Engineer: The target is a protein-tyrosine-phosphatase from unclassified Xanthomonadales: MGNICRSPLAEAVARAQLVQHGLDSVFTVVSRGTHAYHLDLPADPRAQALAEQHGLALAAHRSRLLQPDDFQRGDLLLVMDRQNLRDVRAKAPPHAVGRIRLLMDFVSSPGADIPDPYYGEAADFERALGLIEQGVLGLTKHLLRLHNAGALHLE

The starting design is a 91-residue minibinder: MRRRRIPIESRRITRMDELFHRLGEAIGEGNEAEAREAIREFRELLRRDPEARRGLRNVVRHYRSGKFDYRHLGLDQRQMDIAIELLSKLL

A model of the two together, with the target as the first chain:
């Protein structure tokens, strides 16, 4: 729920990949949640511990709600599962719907869901991170192709 | 030129999240009728959904060992103590 487990991990992995490939001057990553009982919370301690084990920066993360300005033209919006996809598309302006994609679509088509580990165990967090890493790898390859081809339009 | 943003979105409110939150609010307000209703709906969820039952089992175990962060459910420690005692009886 609310940008504390999957999306903070995905943000951290993606940010590291963008920096590693010199794409951080062209792209930036942020993370959001669709619903929350509280905002401005740190990531789940289990996600933080896992991030530290993998050399990922997550300690400064604070949970945020999805906002209208997250649907700007040219922005690519990534979701973790099909319920996310439905929920975000229902909130999106019509012009943005086609730019909302499953993260795992960049690995296979159709992409798998990344399960929410909140009610799970350590193995569930590790499984989610593994899927996120695969998805972000596919995403990074896609972004490199667009950048190298001079295709600056993410429609 | 503005850098292109890649918002990454996750998680929606699940039925279990809603029931935890409702139970916590009822406990905090001293509303026994609403607490009983939330517990009844929790029991129904657990009966129909093996993953919800597994999840509650995990929460009870992790909470009792001090390893569960419940802040995202909107409960404080006192509400969580009472909720866990009540919900563990459904397992």

Where do they meet?

Analyst: The binder's first strand pairs with target strands around Val30 and Leu78, while its helices and a later loop surround target Tyr118 and Tyr119. These structures, like every gain, loss or tie that follows, are computed rather than measured. Each edit alters the binder, starting from the best design so far, called the template.

Engineer: What does Pro7→Met + Phe68→Met do?

Analyst: Predicted affinity is about the same, so the template stays. Met7 keeps proline's contacts with target Val30, Asp70 and Leu77 and adds Arg32. Met68 lies against target Tyr118 as phenylalanine does, suggesting that either hydrophobic side chain can serve.

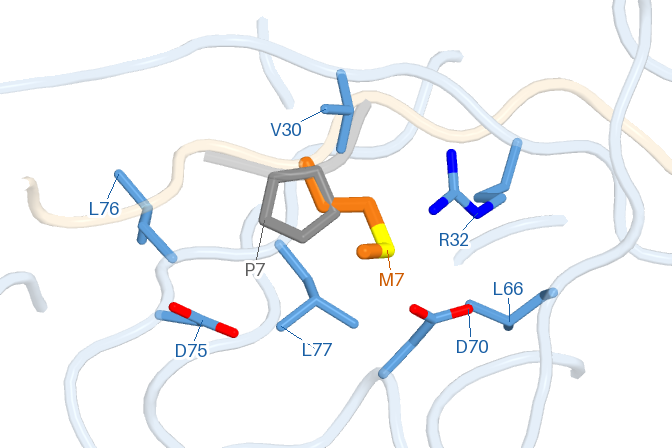
Pro7→Met near target Val30, Asp70 and Leu77, with the old side chain gray, the new one orange and target residues blue. Only one of the repeated predictions is pictured each time, with dashes for its possible hydrogen bonds; the text follows the consensus of the predictions, so the two can differ.

Engineer: And Arg11→Gln + Leu73→Trp?

Analyst: This is expected to be a weaker binder. Neutral Gln11 replaces a salt bridge to target Asp116 with a hydrogen bond. Trp73 reaches target Tyr119, but binder Phe20 loses that contact, so either edit could be responsible.

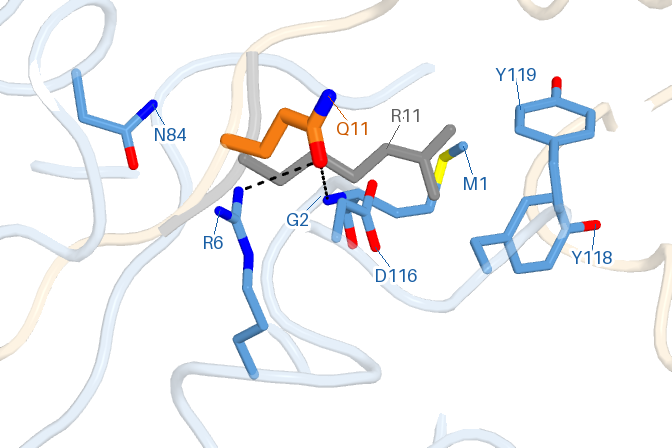
Arg11→Gln near target Met1, Arg6 and Asp116.

Engineer: How about Arg61→Tyr + Tyr70→Asn?

Analyst: The pair is predicted to destabilize the complex. Neither new residue holds a steady contact. Binder Tyr70 only grazes the target to begin with, so losing Arg61's salt bridge to target Glu121 is the likelier cost.

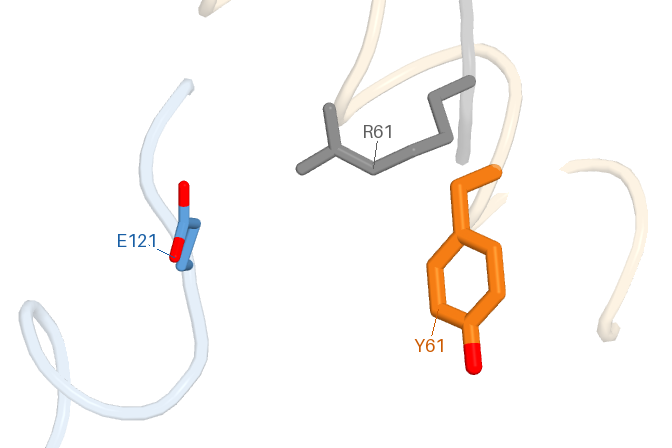
Arg61→Tyr near target Glu121.

Engineer: What about Arg12→Met + Asn58→Tyr?

Analyst: It is far less likely to bind, by the model. In the template, Arg12 pairs with target Asp87 and Asn58 hydrogen-bonds to the backbone of target Tyr119. The variant cannot be placed reliably, leaving its contacts unknown.

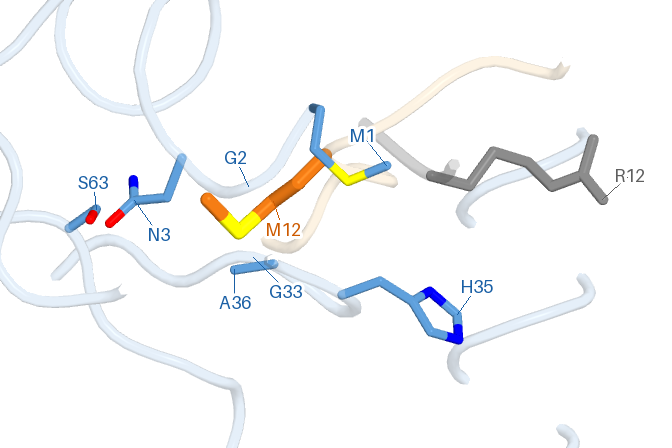
Arg12→Met, laid onto the template's pose, near target Met1, Gly33 and His35.

Engineer: How does Ser10→Arg + Glu18→Arg + Arg54→Ser fare?

Analyst: Predicted affinity is lower. Ser10 hydrogen-bonds to target Ser7 and Arg32, whereas Arg10, perhaps too bulky, touches only target Gly33. Ser54 gives up a salt bridge to target Asp124, and Arg18 finds no lasting partner.

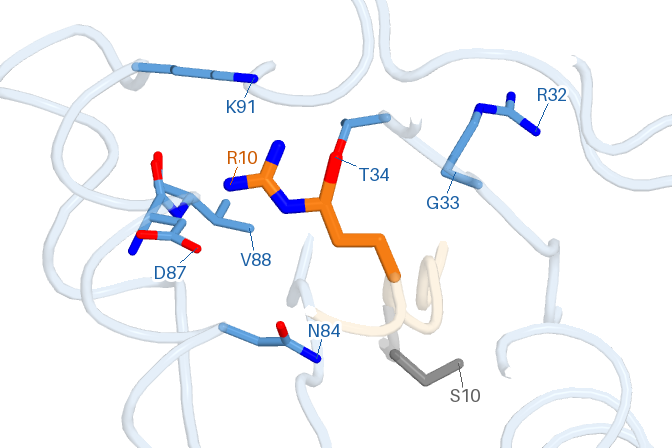
Ser10→Arg near target Arg32, Gly33 and Thr34.

Engineer: And Ser10→Ala + Arg12→Tyr?

Analyst: A weaker binder is expected. Ala10 has no hydroxyl and loses the hydrogen bonds to target Ser7. Tyr12 still touches target Gln83 but cannot form arginine's salt bridge to target Asp87. Either polar loss may contribute.

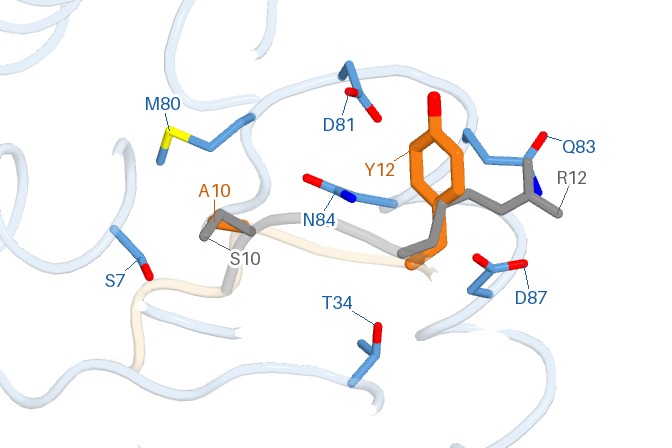
Ser10→Ala + Arg12→Tyr near target Ser7, Gln83 and Asp87.

Engineer: What happens with Phe20→Val + Asn58→Ala?

Analyst: Predicted affinity is much lower. Val20 loses phenylalanine's contact with target Tyr119, and Ala58 loses the hydrogen bond to that tyrosine's backbone. Shortening both side chains probably leaves this target loop poorly held.

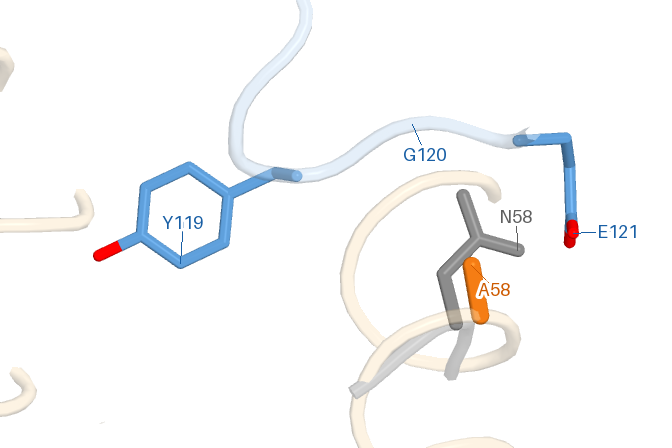
Asn58→Ala near target Tyr119, Gly120 and Glu121.

Engineer: And with Arg3→Val + Phe20→Lys + Asp69→Pro?

Analyst: By the model, binding is far less likely, and no trustworthy arrangement emerges to explain why. Lys20 might put charge against the ring of target Tyr119, and Pro69 might distort the binder loop that hydrogen-bonds to target Tyr118. Val3 also replaces an arginine lying along target residues 24 to 28.

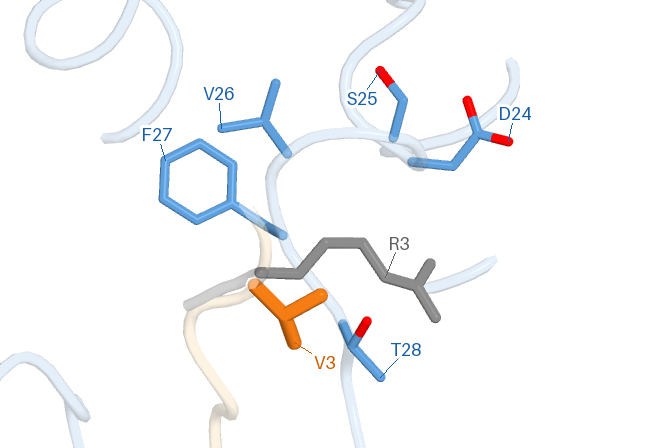
Arg3→Val near target Asp24, Val26 and Phe27.

Engineer: What does Arg5→Ile + His21→Gln do?

Analyst: It is predicted to stabilize the complex and becomes the template. Arg5 pairs with target Asp70 but sits near the like-charged target Arg32. Ile5 instead rests against target Phe27 and Leu78, where binder Ile6 previously sat, so the strand has slipped by one residue. A hydrophobic, branched side chain plausibly suits that spot. Gln21 largely gives up contact with target Tyr37, and its share of the result is unknown.

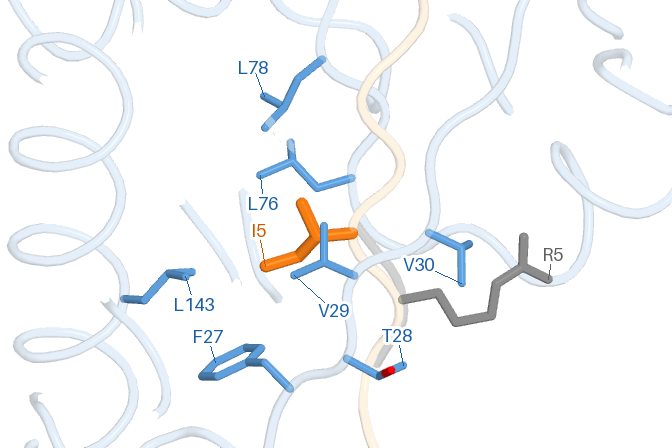
Arg5→Ile near target Phe27, Val30 and Leu78.

Engineer: On that template, how is Ile6→Arg + Arg12→Thr + Asp69→Trp?

Analyst: Predicted affinity is lower. Arg6 gains a salt bridge to target Asp70 but brings positive charge near target Arg32, which may offset it. Thr12 keeps contact with target Gln83, and Trp69 removes a charge repulsion with target Asp44, so the cause is uncertain.

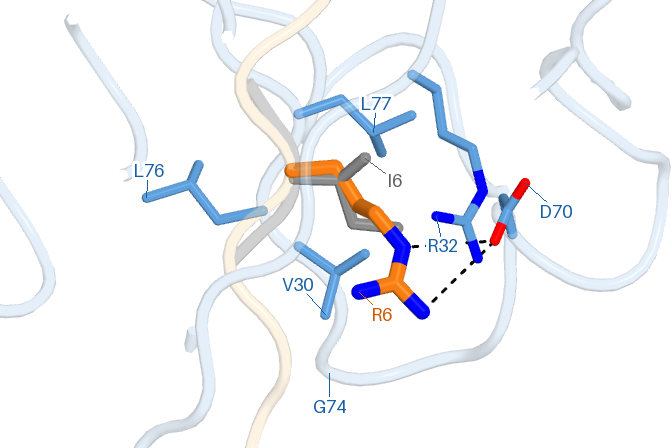
Ile6→Arg near target Val30, Arg32 and Asp70.

Engineer: What about Asp17→Glu + His62→Asp?

Analyst: These are predicted to destabilize the complex greatly. The longer Glu17 keeps a hydrogen bond to target Tyr119 but loses target Met1. Asp62, despite its complementary charge, loses histidine's hydrogen bond to target Arg46.

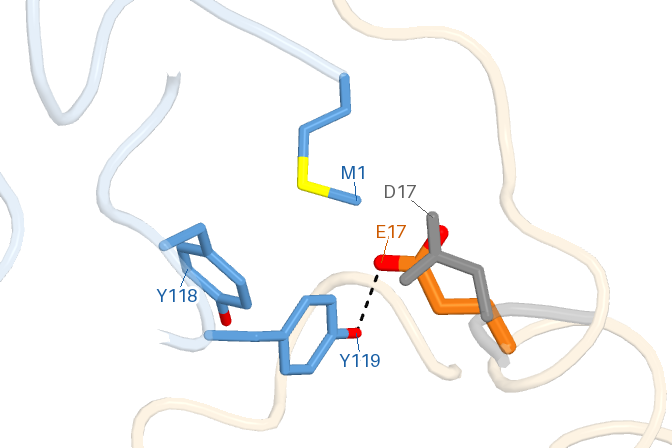
Asp17→Glu near target Met1, Tyr118 and Tyr119.

Engineer: And Ile6→Met + Asp17→Glu?

Analyst: This is expected to be a much weaker binder. Met6 retains isoleucine's contacts, while Glu17 again loses target Met1, and contacts with target Pro45 and Arg46 suffer again. Suspicion falls on the shared glutamate, whose extra length may shift the binder, though it never appears alone.

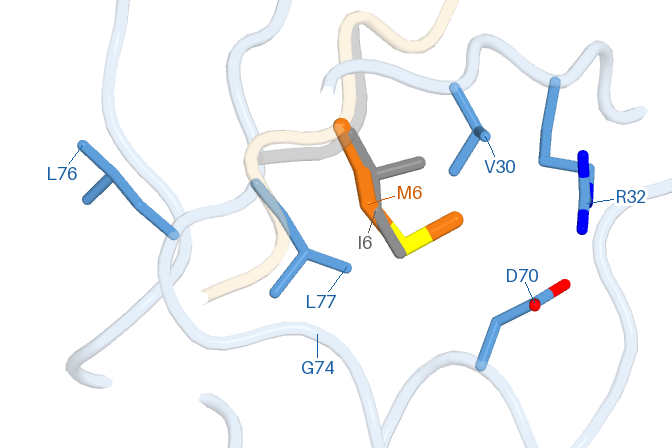
Ile6→Met near target Val30, Asp70 and Leu77.

Engineer: How does Arg4→His + Ser10→Val + Arg12→Gln compare?

Analyst: It is less likely to bind, by the model. Val10 cannot make serine's side-chain hydrogen bonds to target Thr34 and Asp87, although Gln12 picks up the latter. His4 hydrogen-bonds to target Asp75 while binder Arg3 loses its salt bridge there. The new bonds apparently do not compensate.

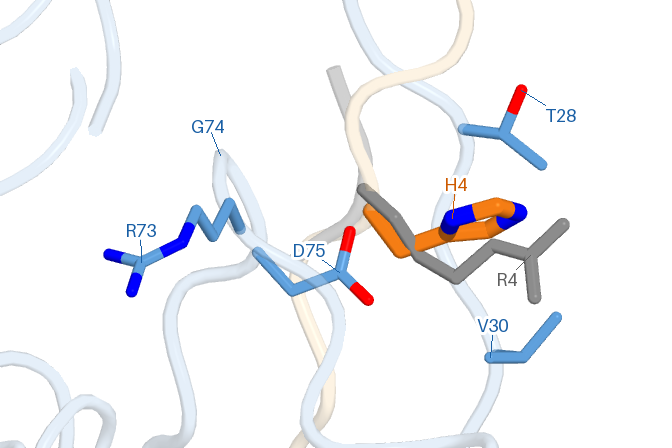
Arg4→His near target Thr28, Val30 and Asp75.

Engineer: What about Pro7→Phe + Asn58→Thr?

Analyst: Predicted affinity is higher, and both edits join the template. Since the strand slipped, position 7 faces target Ala10 and Val29, a different setting from the one Met7 met. Phenylalanine reaches further, to target Ala14, Leu78, Met80, Leu103 and Leu139, and its backbone, which has the NH that proline lacks, pairs with target Val30. Thr58 trades a hydrogen bond to target Tyr119 for one to target Glu121. Filling the hydrophobic pocket is a plausible explanation, but the edits are not separated.

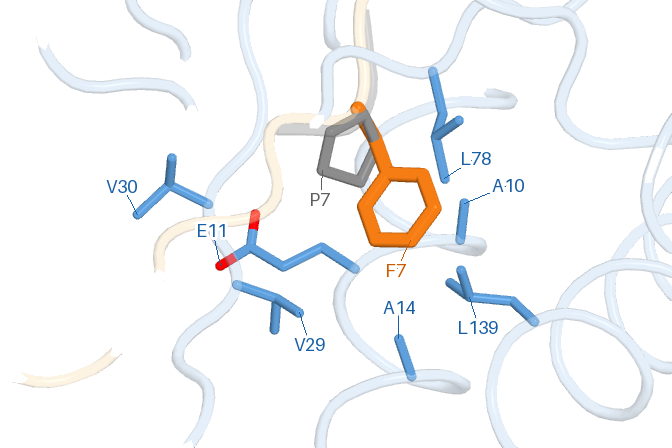
Pro7→Phe near target Ala10, Val29, Leu78 and Leu139.

Engineer: And Ile6→Val + Gly55→Ala + Lys67→Leu?

Analyst: A stronger binder is expected, so all three carry forward. The smaller Val6 keeps its strand pairing and target Val30 and Leu77, while withdrawing from target Arg32, Asp70 and Gly74. Ala55 adds a methyl against target Tyr119. Leu67 settles against target Arg46, which lysine only brushes, perhaps because their charges repel. Any of these may help.

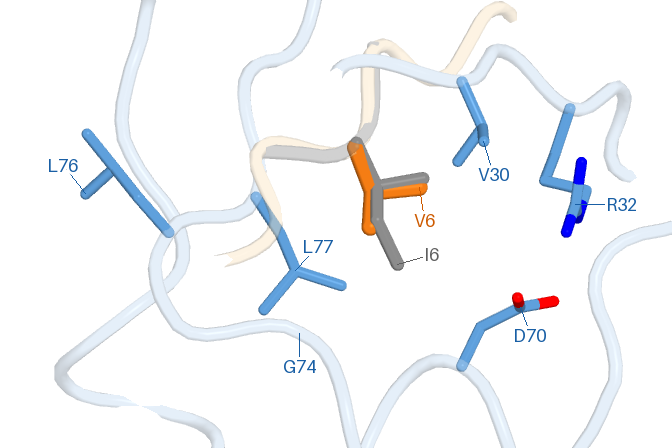
Ile6→Val near target Val30, Arg32 and Leu77.

Engineer: What does Glu9→Asp + Arg12→Lys do?

Analyst: Predicted affinity is essentially unchanged, and the template stays. Asp9 preserves the salt bridge to target Arg6 and the hydrogen bond to target Ser7. Lys12 loses target Gln83 and Asp87, suggesting that those contacts are dispensable here.

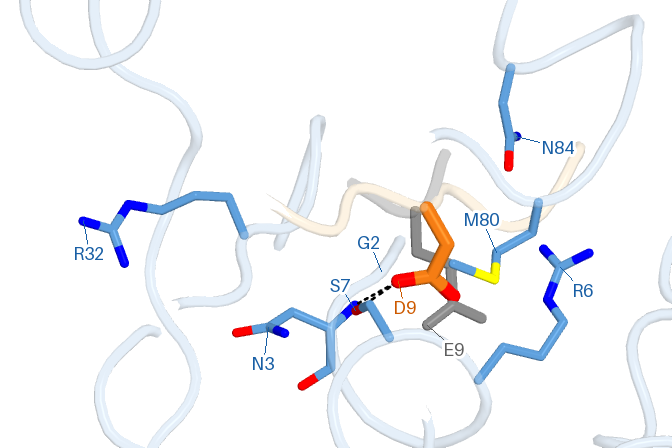
Glu9→Asp near target Asn3, Arg6 and Ser7.

Engineer: How about Ile5→Phe + Met16→Trp?

Analyst: The pair is predicted to destabilize the complex severely. Phe5 keeps its backbone pairing but exchanges target Leu78 for Phe27, and binder Arg3 loses its hold on the target's tail. Trp16 stays on target Tyr119. Crowding by either ring is possible, though the contacts do not explain so large a drop.

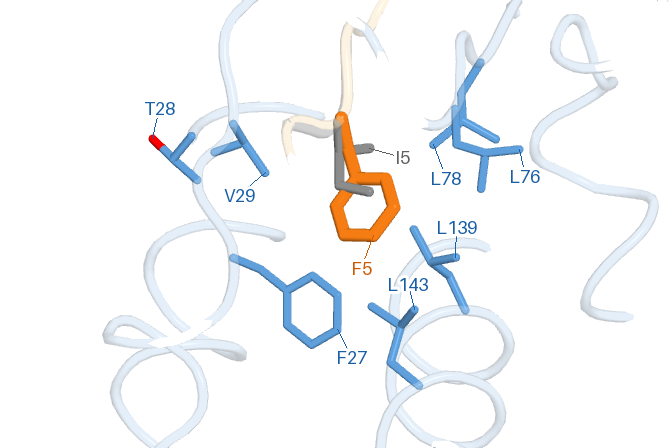
Ile5→Phe near target Phe27, Leu78 and Leu143.

Engineer: And Arg12→Pro + Asp17→Ala?

Analyst: Predicted affinity is far lower. Ala17 cannot hydrogen-bond to target Tyr119. Pro12 loses the salt bridge to target Asp87 and may constrain its loop. Binder His62, Leu67 and Phe68 also lose their packing against target Arg46, suggesting a wider displacement.

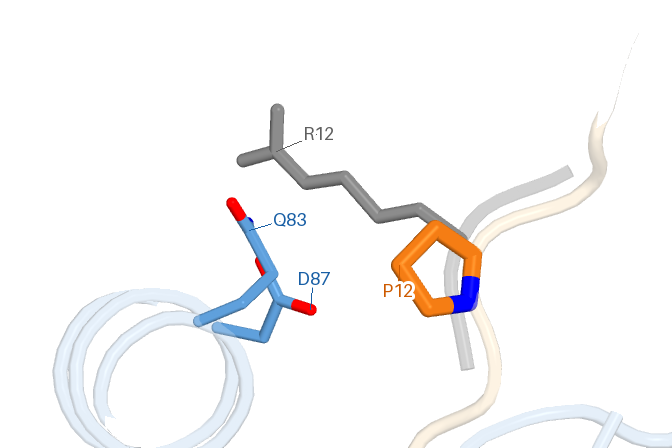
Arg12→Pro near target Gln83 and Asp87.

Engineer: Which design is best overall?

Analyst: The template carrying Arg5→Ile + Ile6→Val + Pro7→Phe + His21→Gln + Gly55→Ala + Asn58→Thr + Lys67→Leu. It is expected to be a far stronger binder than the start, and its interface is confidently predicted.

Its sequence is: MRRRIVFIESRRITRMDELFQRLGEAIGEGNEAEAREAIREFRELLRRDPEARRALRTVVRHYRSGLFDYRHLGLDQRQMDIAIELLSKLL

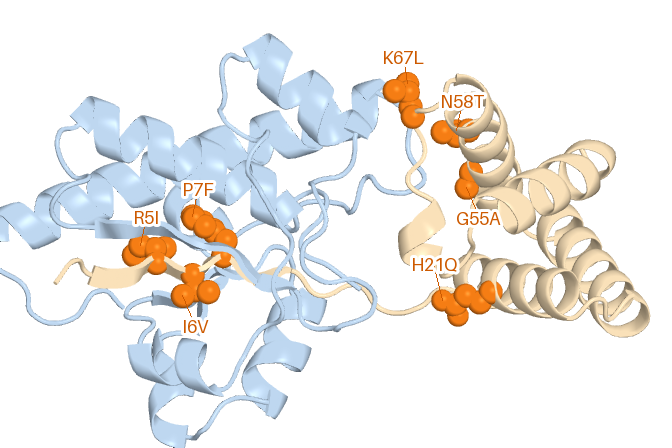
The final complex, with the target pale blue, the binder pale orange and side chains that differ from the start as orange spheres.

Engineer: What does this target want from a binder?

Analyst: The predictions favor a paired binder strand with a hydrophobic middle: isoleucine at 5, valine at 6 and phenylalanine at 7. Beyond it, they favor an acid at 9 for target Arg6, serine at 10 for hydrogen bonding, and arginine at 11 for target Asp116.

Around target Tyr119, they favor binder Asp17 and nonpolar neighbors such as Met16 and Ala55. Binder Thr58 and Arg61 supply polar partners for target Glu121, while binder His62 and Leu67 meet target Arg46.

Because every design combines edits, the cautions are inferences. In the binder, avoid lengthening or trimming Asp17, replacing Ser10, removing the charges at 11 and 61, putting arginine at 6, or enlarging 5 and 16 together.